Nanobody substitutions at the surface of a phage tail protein

The target is a phage tail protein of bacterial origin, or possibly one domain of it. The site consists mostly of strands and loops, with a phenylalanine-rich surface bordered by charged residues.

Target sequence: MTTKIIAVSGGFYFFGTEVKAPDGYVSLKSAAMFGGFGGGKGLPGVSRGDKSATVTLDRFDADEELFFPLTAVFAVMPSIDLYAFKGTTIR

Starting nanobody sequence: EVQLVESGGGLVQAGGSLRLFCAASGFTLGNSLMAWLRQAPGKRREWVALIGGNTPLAYADSVKDRFTISRDNAKNTVSLQMNSLKPEDTAIYFCARRLPDGSWLWGQGTQVTVSS

The two are predicted to dock like this:
Amino acid sequence: MTTKIIAVSGGFYFFGTEVKAPDGYVSLKSAAMFGGFGGGKGLPGVSRGDKSATVTLDRFDADEELFFPLTAVFAVMPSIDLYAFKGTTIR
Amino acid sequence: EVQLVESGGGLVQAGGSLRLFCAASGFTLGNSLMAWLRQAPGKRREWVALIGGNTPLAYADSVKDRFTISRDNAKNTVSLQMNSLKPEDTAIYFCARRLPDGSWLWGQGTQVTVSS
């Protein structure tokens, strides 16, 4: 399993652990939605855990798996574990 | 007063269909992030579906390919079309709106009962 950031339609971003999904979906466990991010290098800086990066996460219940239809997904990006990242605020 | 009100629940035979509605009063839904959740007796509340703007964003594994979330801004509603219903879908269904502070405004729920 690896931690990912998913960009979806409407300008929403989600973070979680990618798990096996049926054809046509991307699936995240322990998902959270981005409330915002900063730190001068944009989303790539957050995904790498740059020391100046900040991110706010609005978490879902930890046990839930969310399945995102591929038609809504613009990008899947590798990420550090944002729950362990010092620049993360959980709401 | 600002609130969300669910409707459309009821008793239905397995294999049947229902459409739930979530109506906003006191405010306009617009393109806000909306969700359906459900809670079966003795179980934790679980996420069912998410919609951002007019685009379905996510579904729970147990409902994918059977349920469809949609928004009708002319009626200021979000709905959940539930097809191929199973007894396991029996639950109270809640709609929710994500607020700017990251919290959720909840409706009071509507009961769906699927008999075999």

Numbering is sequential along each chain and follows no antibody scheme. Nothing here is measured in a laboratory; structures and outcomes are all computed predictions.

In the starting binder, L33 of CDR1 and L50 and L57 of CDR2 cover a hydrophobic patch including target F12 and F14. Binder Y59 pairs its backbone with target F67, and R98 of CDR3 forms a salt bridge with target D58. Each variant is made from and compared with the best design so far, called the reference.

The first variant changes L to W at position 33 and L to F at position 50, and is predicted to be harmful. The leucines lie against target F12, M33, F14 and F60. Aromatic rings may crowd this patch, but the variant has no reliable pose to confirm it.

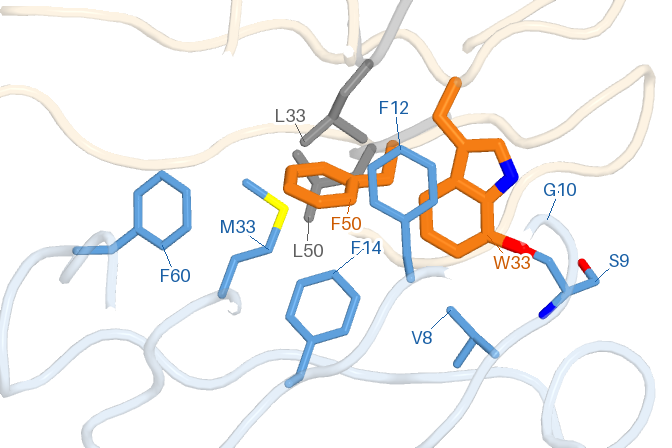
L to W at 33 and L to F at 50, with old side chains gray, new ones orange and target residues, including F12, F14 and M33, blue. Only one of the repeated predictions is pictured each time, with dashes for its possible hydrogen bonds; a bond that most other predictions lack is treated as absent in the text.

Substituting R to E at position 98 and G to D at position 102, both in CDR3, is predicted to be harmful. The new contacts are uncertain. Losing the arginine's salt bridge and placing two acids near target D58 plausibly turns attraction into repulsion.

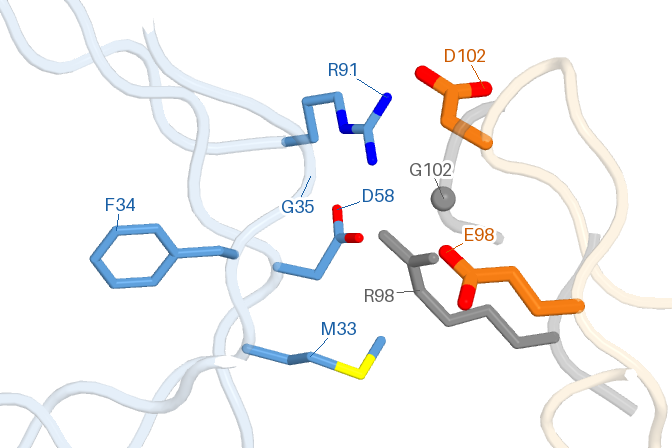
R to E at 98 and G to D at 102, with target M33, D58 and R91.

For L to G at position 57 with G to E at position 102, the predicted effect is harmful. Glycine removes a side chain resting on target V8 and F12, and glutamate may repel target D58. The binder cannot be placed confidently, so both explanations are tentative.

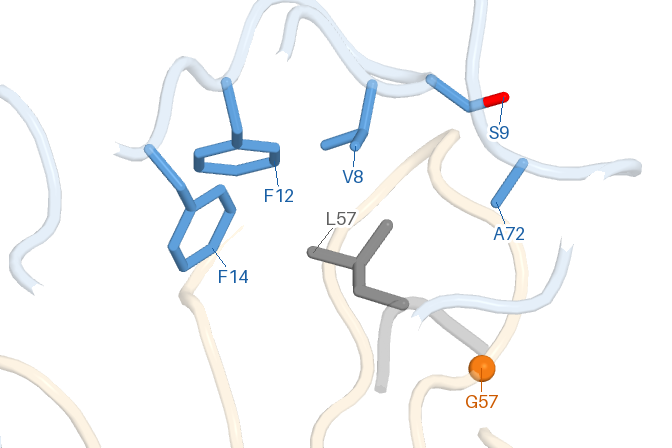
L to G at 57, overlaid on the earlier pose beside target V8, S9 and F12.

Changing Y to G at position 59 and S to A at position 103, in CDR3, is predicted to be very helpful. Glycine keeps the backbone hydrogen bond to target F67, while alanine only grazes target R91. Elsewhere, binder framework residues L37, W47 and D61 gain packing against target F60, L66 and E65, respectively. The salt bridge from binder R44 to target D63 and some CDR2 contacts disappear, suggesting that the binder settles differently. Both substitutions enter the reference.

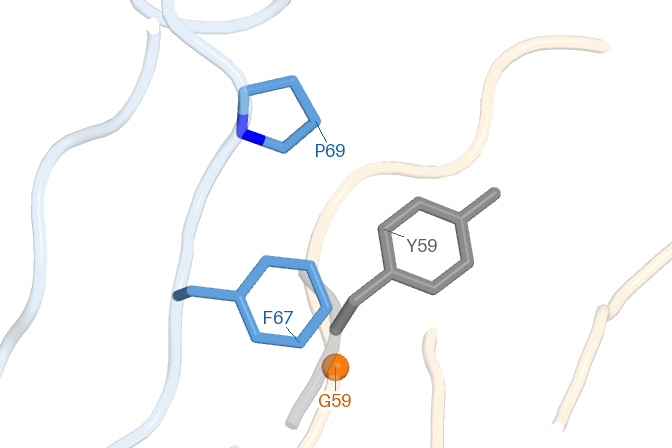
Y to G at 59, with target F67 and P69.

A variant with L to M at position 50 and R to K at position 98 is predicted to be very harmful. In the reference, binder L50 meets target F14, and binder R98 bonds to both target D58 and the F34 backbone. Lysine retains the charge but may be unable to bridge both partners; no dependable pose emerges.

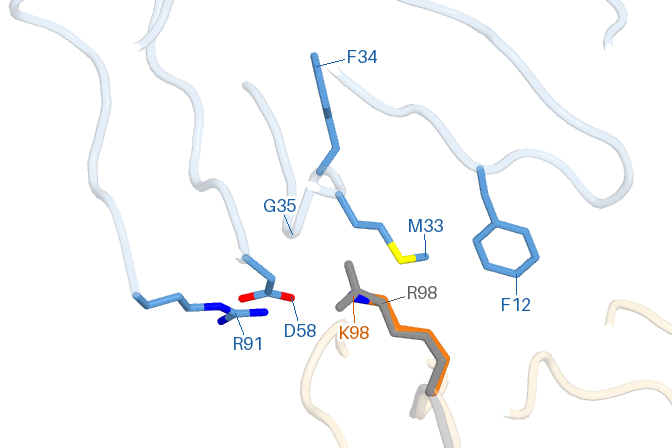
R to K at 98, overlaid on the earlier pose beside target M33, F34 and D58.

Together, G to E at position 59 and R to H at position 98 are predicted to be harmful. Glutamate adds a hydrogen bond to target Y25. Histidine, shorter than arginine and mostly neutral, replaces the salt bridge to target D58 with a hydrogen bond and misses target F34. The recently gained framework packing also goes.

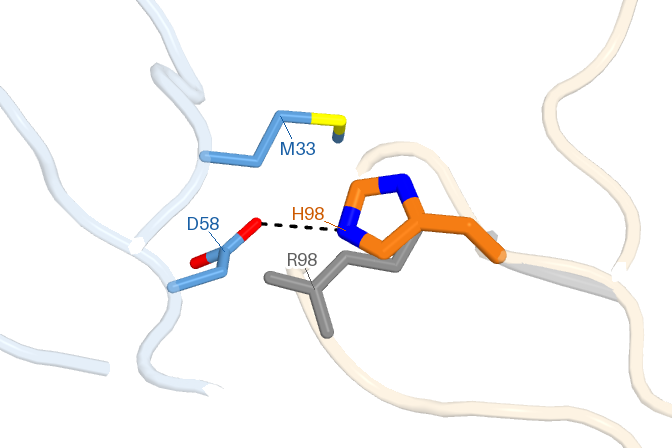
R to H at 98 near target M33 and D58, with the old binder overlaid on the new pose.

The pairing of L to V at position 57 with W to N at position 104, in CDR3, is predicted to be very harmful. Binder L57 makes only glancing contacts, whereas W104 lies on target M33 and hydrogen bonds to target D58. Asparagine may be too small for both roles, though its placement is unresolved.

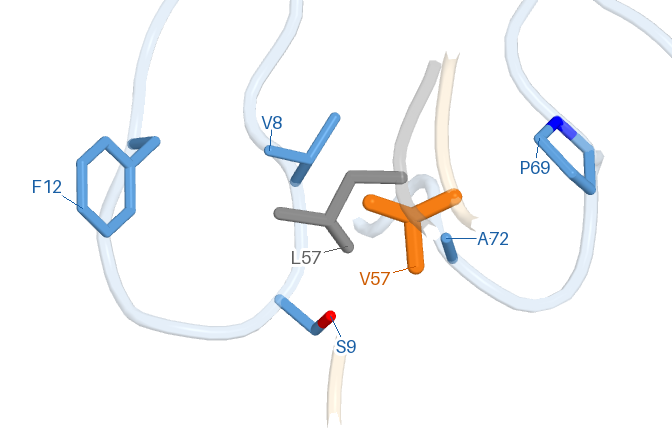
L to V at 57, with target V8, S9 and F12.

With L to Y at position 33 and G to Y at position 59, the predicted effect is very harmful. No convincing pose is found. Tyrosine may fit poorly where leucine meets target F12 and M33, and restoring binder Y59 may undo the earlier resettling.

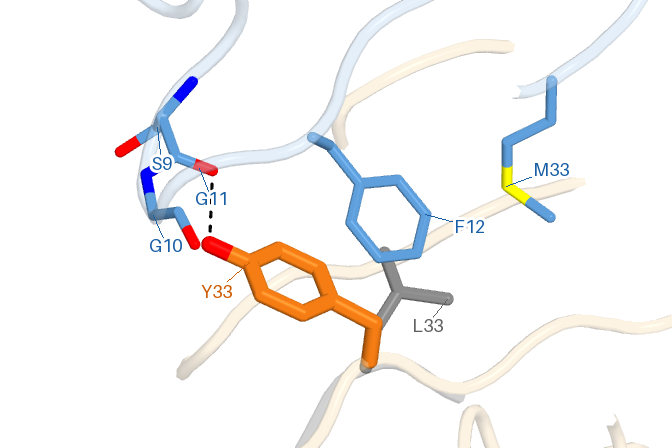
L to Y at 33, with target G10, F12 and M33.

Substituting L to F at position 50 and G to Y at position 102 is predicted to be very harmful. Phenylalanine still meets target F14, and tyrosine keeps the backbone bond to target R91 while reaching target G35. Binder W47 leaves target L66, but the contacts do not readily explain so large an effect.

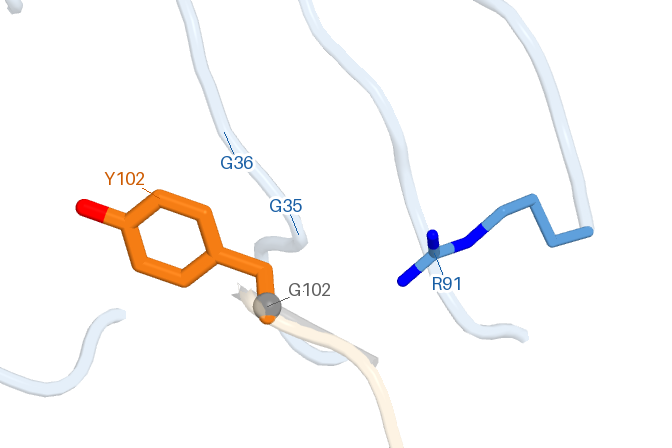
G to Y at 102, with target G35, G36 and R91.

The next variant, L to M at position 33 with L to V at position 50, is predicted to be very harmful. Its pose is uncertain. Both substitutions remain hydrophobic, which suggests that shape also matters against target F12, F14 and M33.

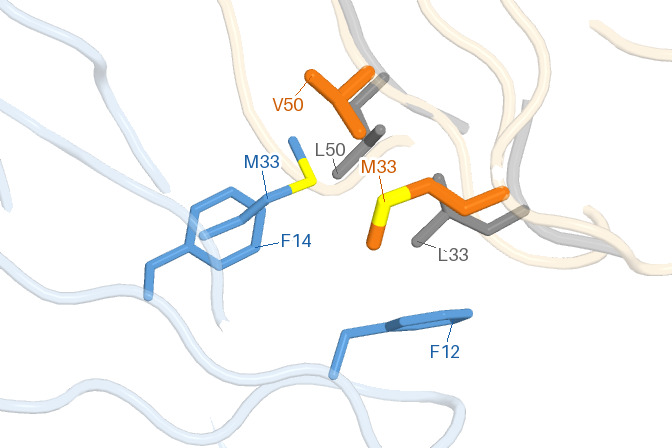
L to M at 33 and L to V at 50, with target F12, F14 and M33.

Changing P to L at position 56, in CDR2, and G to W at position 102 is predicted to be helpful. Where proline only brushes the target, leucine lies against target F67 and P69. Tryptophan covers target F34 and G35 and retains the backbone bond to target R91. The added coverage may outweigh binder L33 losing target M33, and both substitutions are carried forward.

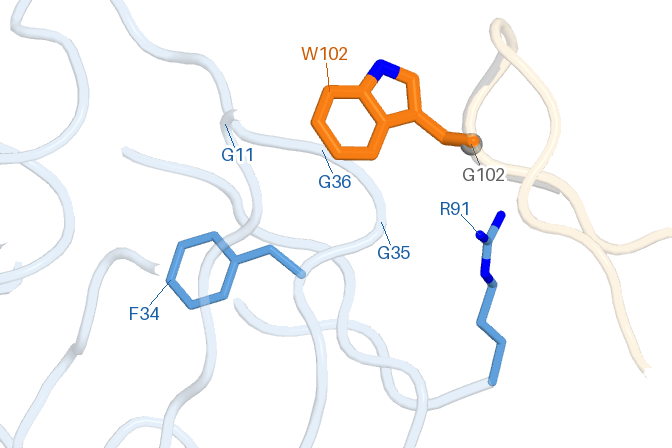
G to W at 102, with target F34, G35 and R91.

Against this reference, L to Q at position 33 with G to I at position 59 is predicted to be very harmful. A polar amide probably suits the ring of target F12 less well than leucine does. Without a reliable pose, the fate of the backbone bond to target F67 is unknown.

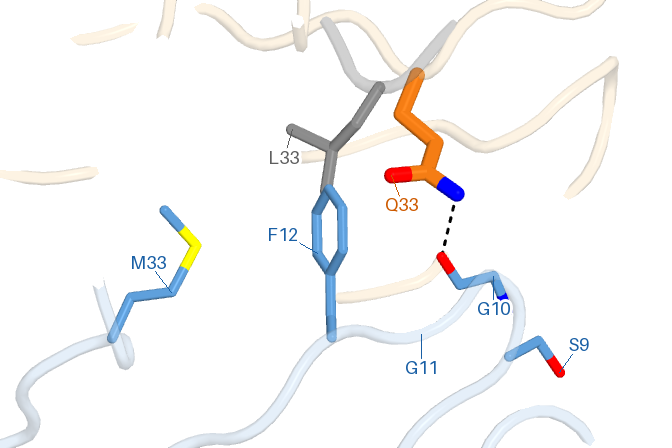
L to Q at 33, with target F12 and M33.

For L to Y at position 33 and L to M at position 56, a harmful effect is predicted. Tyrosine keeps target F12 and adds G10, while methionine keeps target F67 but loses P69. Binder L50 leaves target F14, and backbone hydrogen bonds from binder W47 and S62 to target F60 and E64 break, suggesting a wider disturbance.

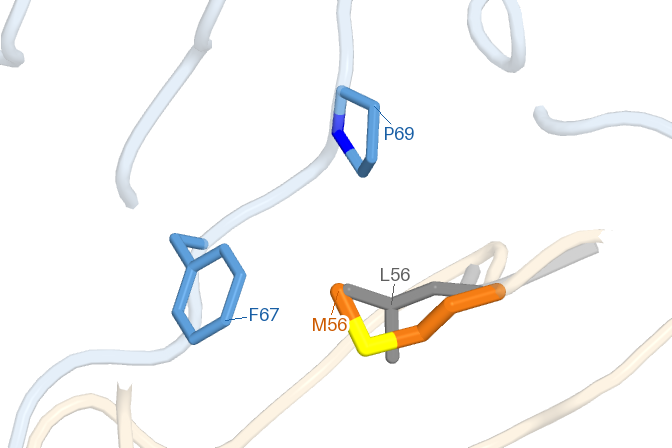
L to M at 56, with target F67 and P69.

Combining L to V at position 33 with L to Y at position 56 is predicted to be very harmful. Valine still touches target F12, and tyrosine holds target P69 but not F67. The backbone bond between binder W47 and target F60 is again lost, which may contribute.

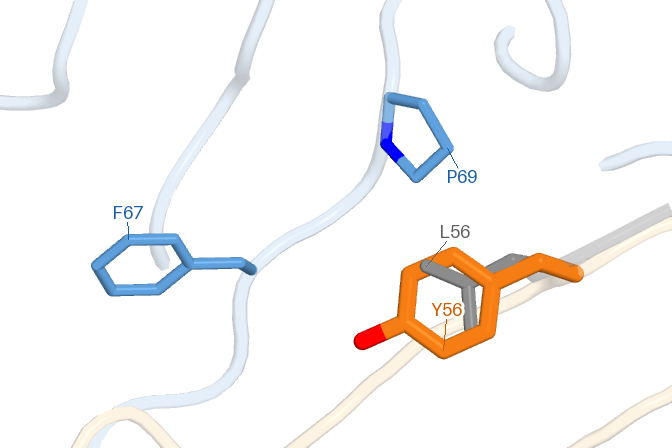
L to Y at 56, with target F67 and P69.

When L to V at position 33 accompanies L to I at position 57, the predicted effect is very harmful. Valine retains target F12, and isoleucine sits more closely on target V8 and S9. However, binder R98 moves from target M33 and D58 toward F12, and binder W47 loses its backbone bond to target F60. Local packing apparently fails to compensate.

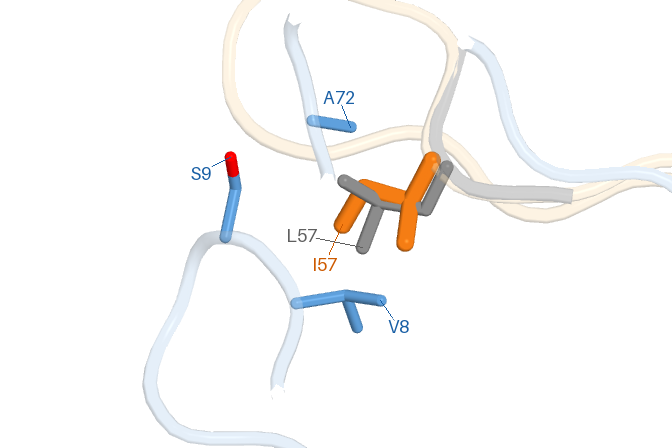
L to I at 57, with target V8, S9 and A72.

Together, G to I at position 59 and A to S at position 103 are predicted to be helpful. Their own contacts, the backbone bond to target F67 and a light touch on target R91, are unchanged. The benefit may be indirect: binder W47 gains a hydrogen bond to the target A31 backbone, and binder D61 meets target F67 as binder L56 leaves it. This variant becomes the reference.

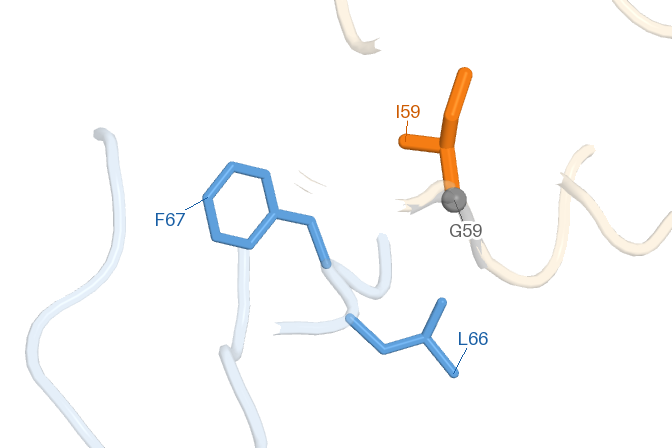
G to I at 59, with target L66 and F67.

A variant carrying L to S at position 57 and I to V at position 59 is predicted to be very harmful. The original residues contact target S9 and F67, respectively. Smaller side chains may support CDR2 less well, but no trustworthy pose shows how.

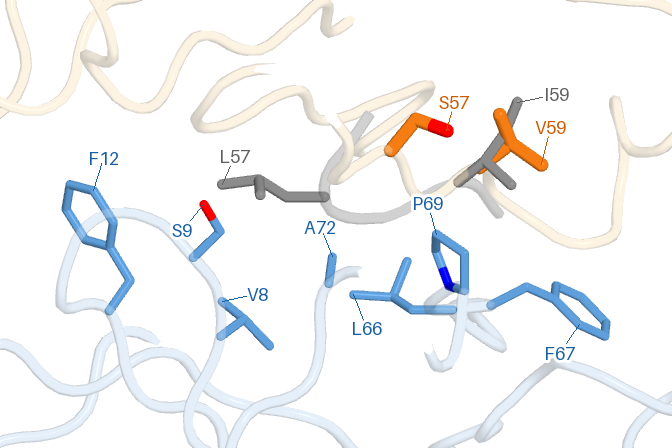
L to S at 57 and I to V at 59, with target V8, S9 and F67.

Substituting L to V at position 50 and W to G at position 102 is predicted to be harmless, with essentially no change, and the reference stays. The smaller residues give up target F14 and G35, and binder R98 loses both its salt bridge and its unfavorable closeness to target R91. In possible compensation, binder W47, L33 and L57 pick up target F14, M33 and V8, respectively.

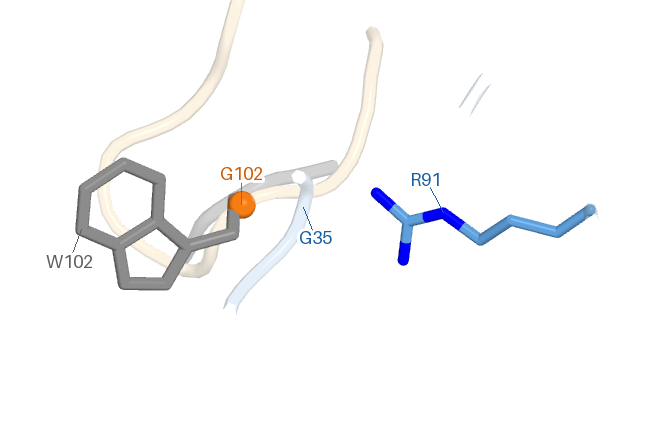
W to G at 102, with target G35 and R91.

Changing T to W at position 55, in CDR2, and L to V at position 57 is predicted to be very harmful. Threonine only skims target A72, whereas tryptophan packs against and hydrogen bonds to target S9. Position 57 shifts from target S9 to V8, and binder W47 loses its bond to target A31. These contacts leave the size of the effect unexplained.

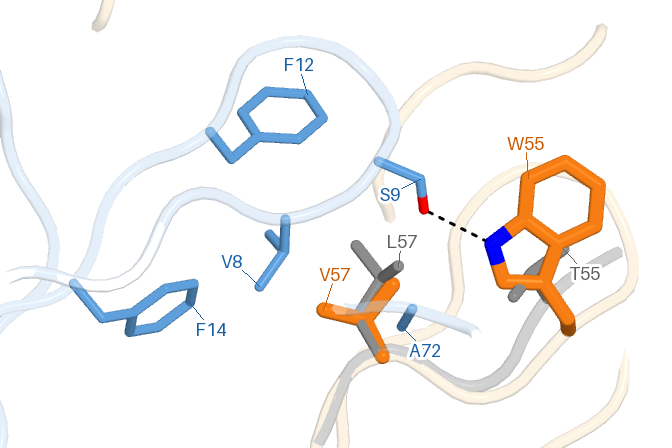
T to W at 55 and L to V at 57, with target V8, S9 and A72.

The best design differs from the start by P to L at position 56, Y to I at position 59 and G to W at position 102. It is predicted to be far better than the start, with a confidently modelled interface.

Final sequence: EVQLVESGGGLVQAGGSLRLFCAASGFTLGNSLMAWLRQAPGKRREWVALIGGNTLLAIADSVKDRFTISRDNAKNTVSLQMNSLKPEDTAIYFCARRLPDWSWLWGQGTQVTVSS

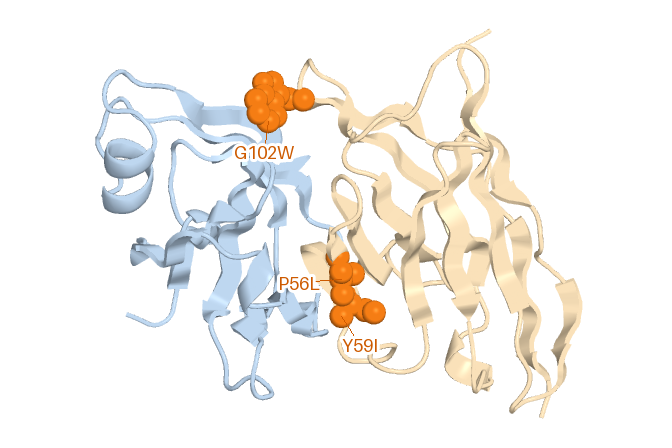
The final complex, with the target pale blue, the binder pale orange and side chains that differ from the start as orange spheres.

The predictions favor a binder that covers the target's phenylalanines with both loops and framework. Binder L33 and L50 meet target F12 and F14, while binder L37, W47 and W106 gather around target F60. Backbone hydrogen bonds join binder positions 46 and 47 to target F60, position 61 to target E65, and position 59 to target F67. Position 59 has no simple side-chain rule, since glycine and isoleucine each appear in helpful variants. In CDR3, the predictions favor R98 and W104, which combine packing on target M33 with polar bonds to target D58. Leucine at 56 and tryptophan at 102 are favored as a pair, although the tryptophan is dispensable alongside valine at 50.

The predictions also favor keeping leucine at binder positions 33 and 57 and arginine at 98. Every variant replacing one of them fares worse, though always with a second substitution that may share the blame. They disfavor added acids near target D58, phenylalanine at binder position 50, and new local contacts gained at the expense of the hydrogen bonds made by binder W47.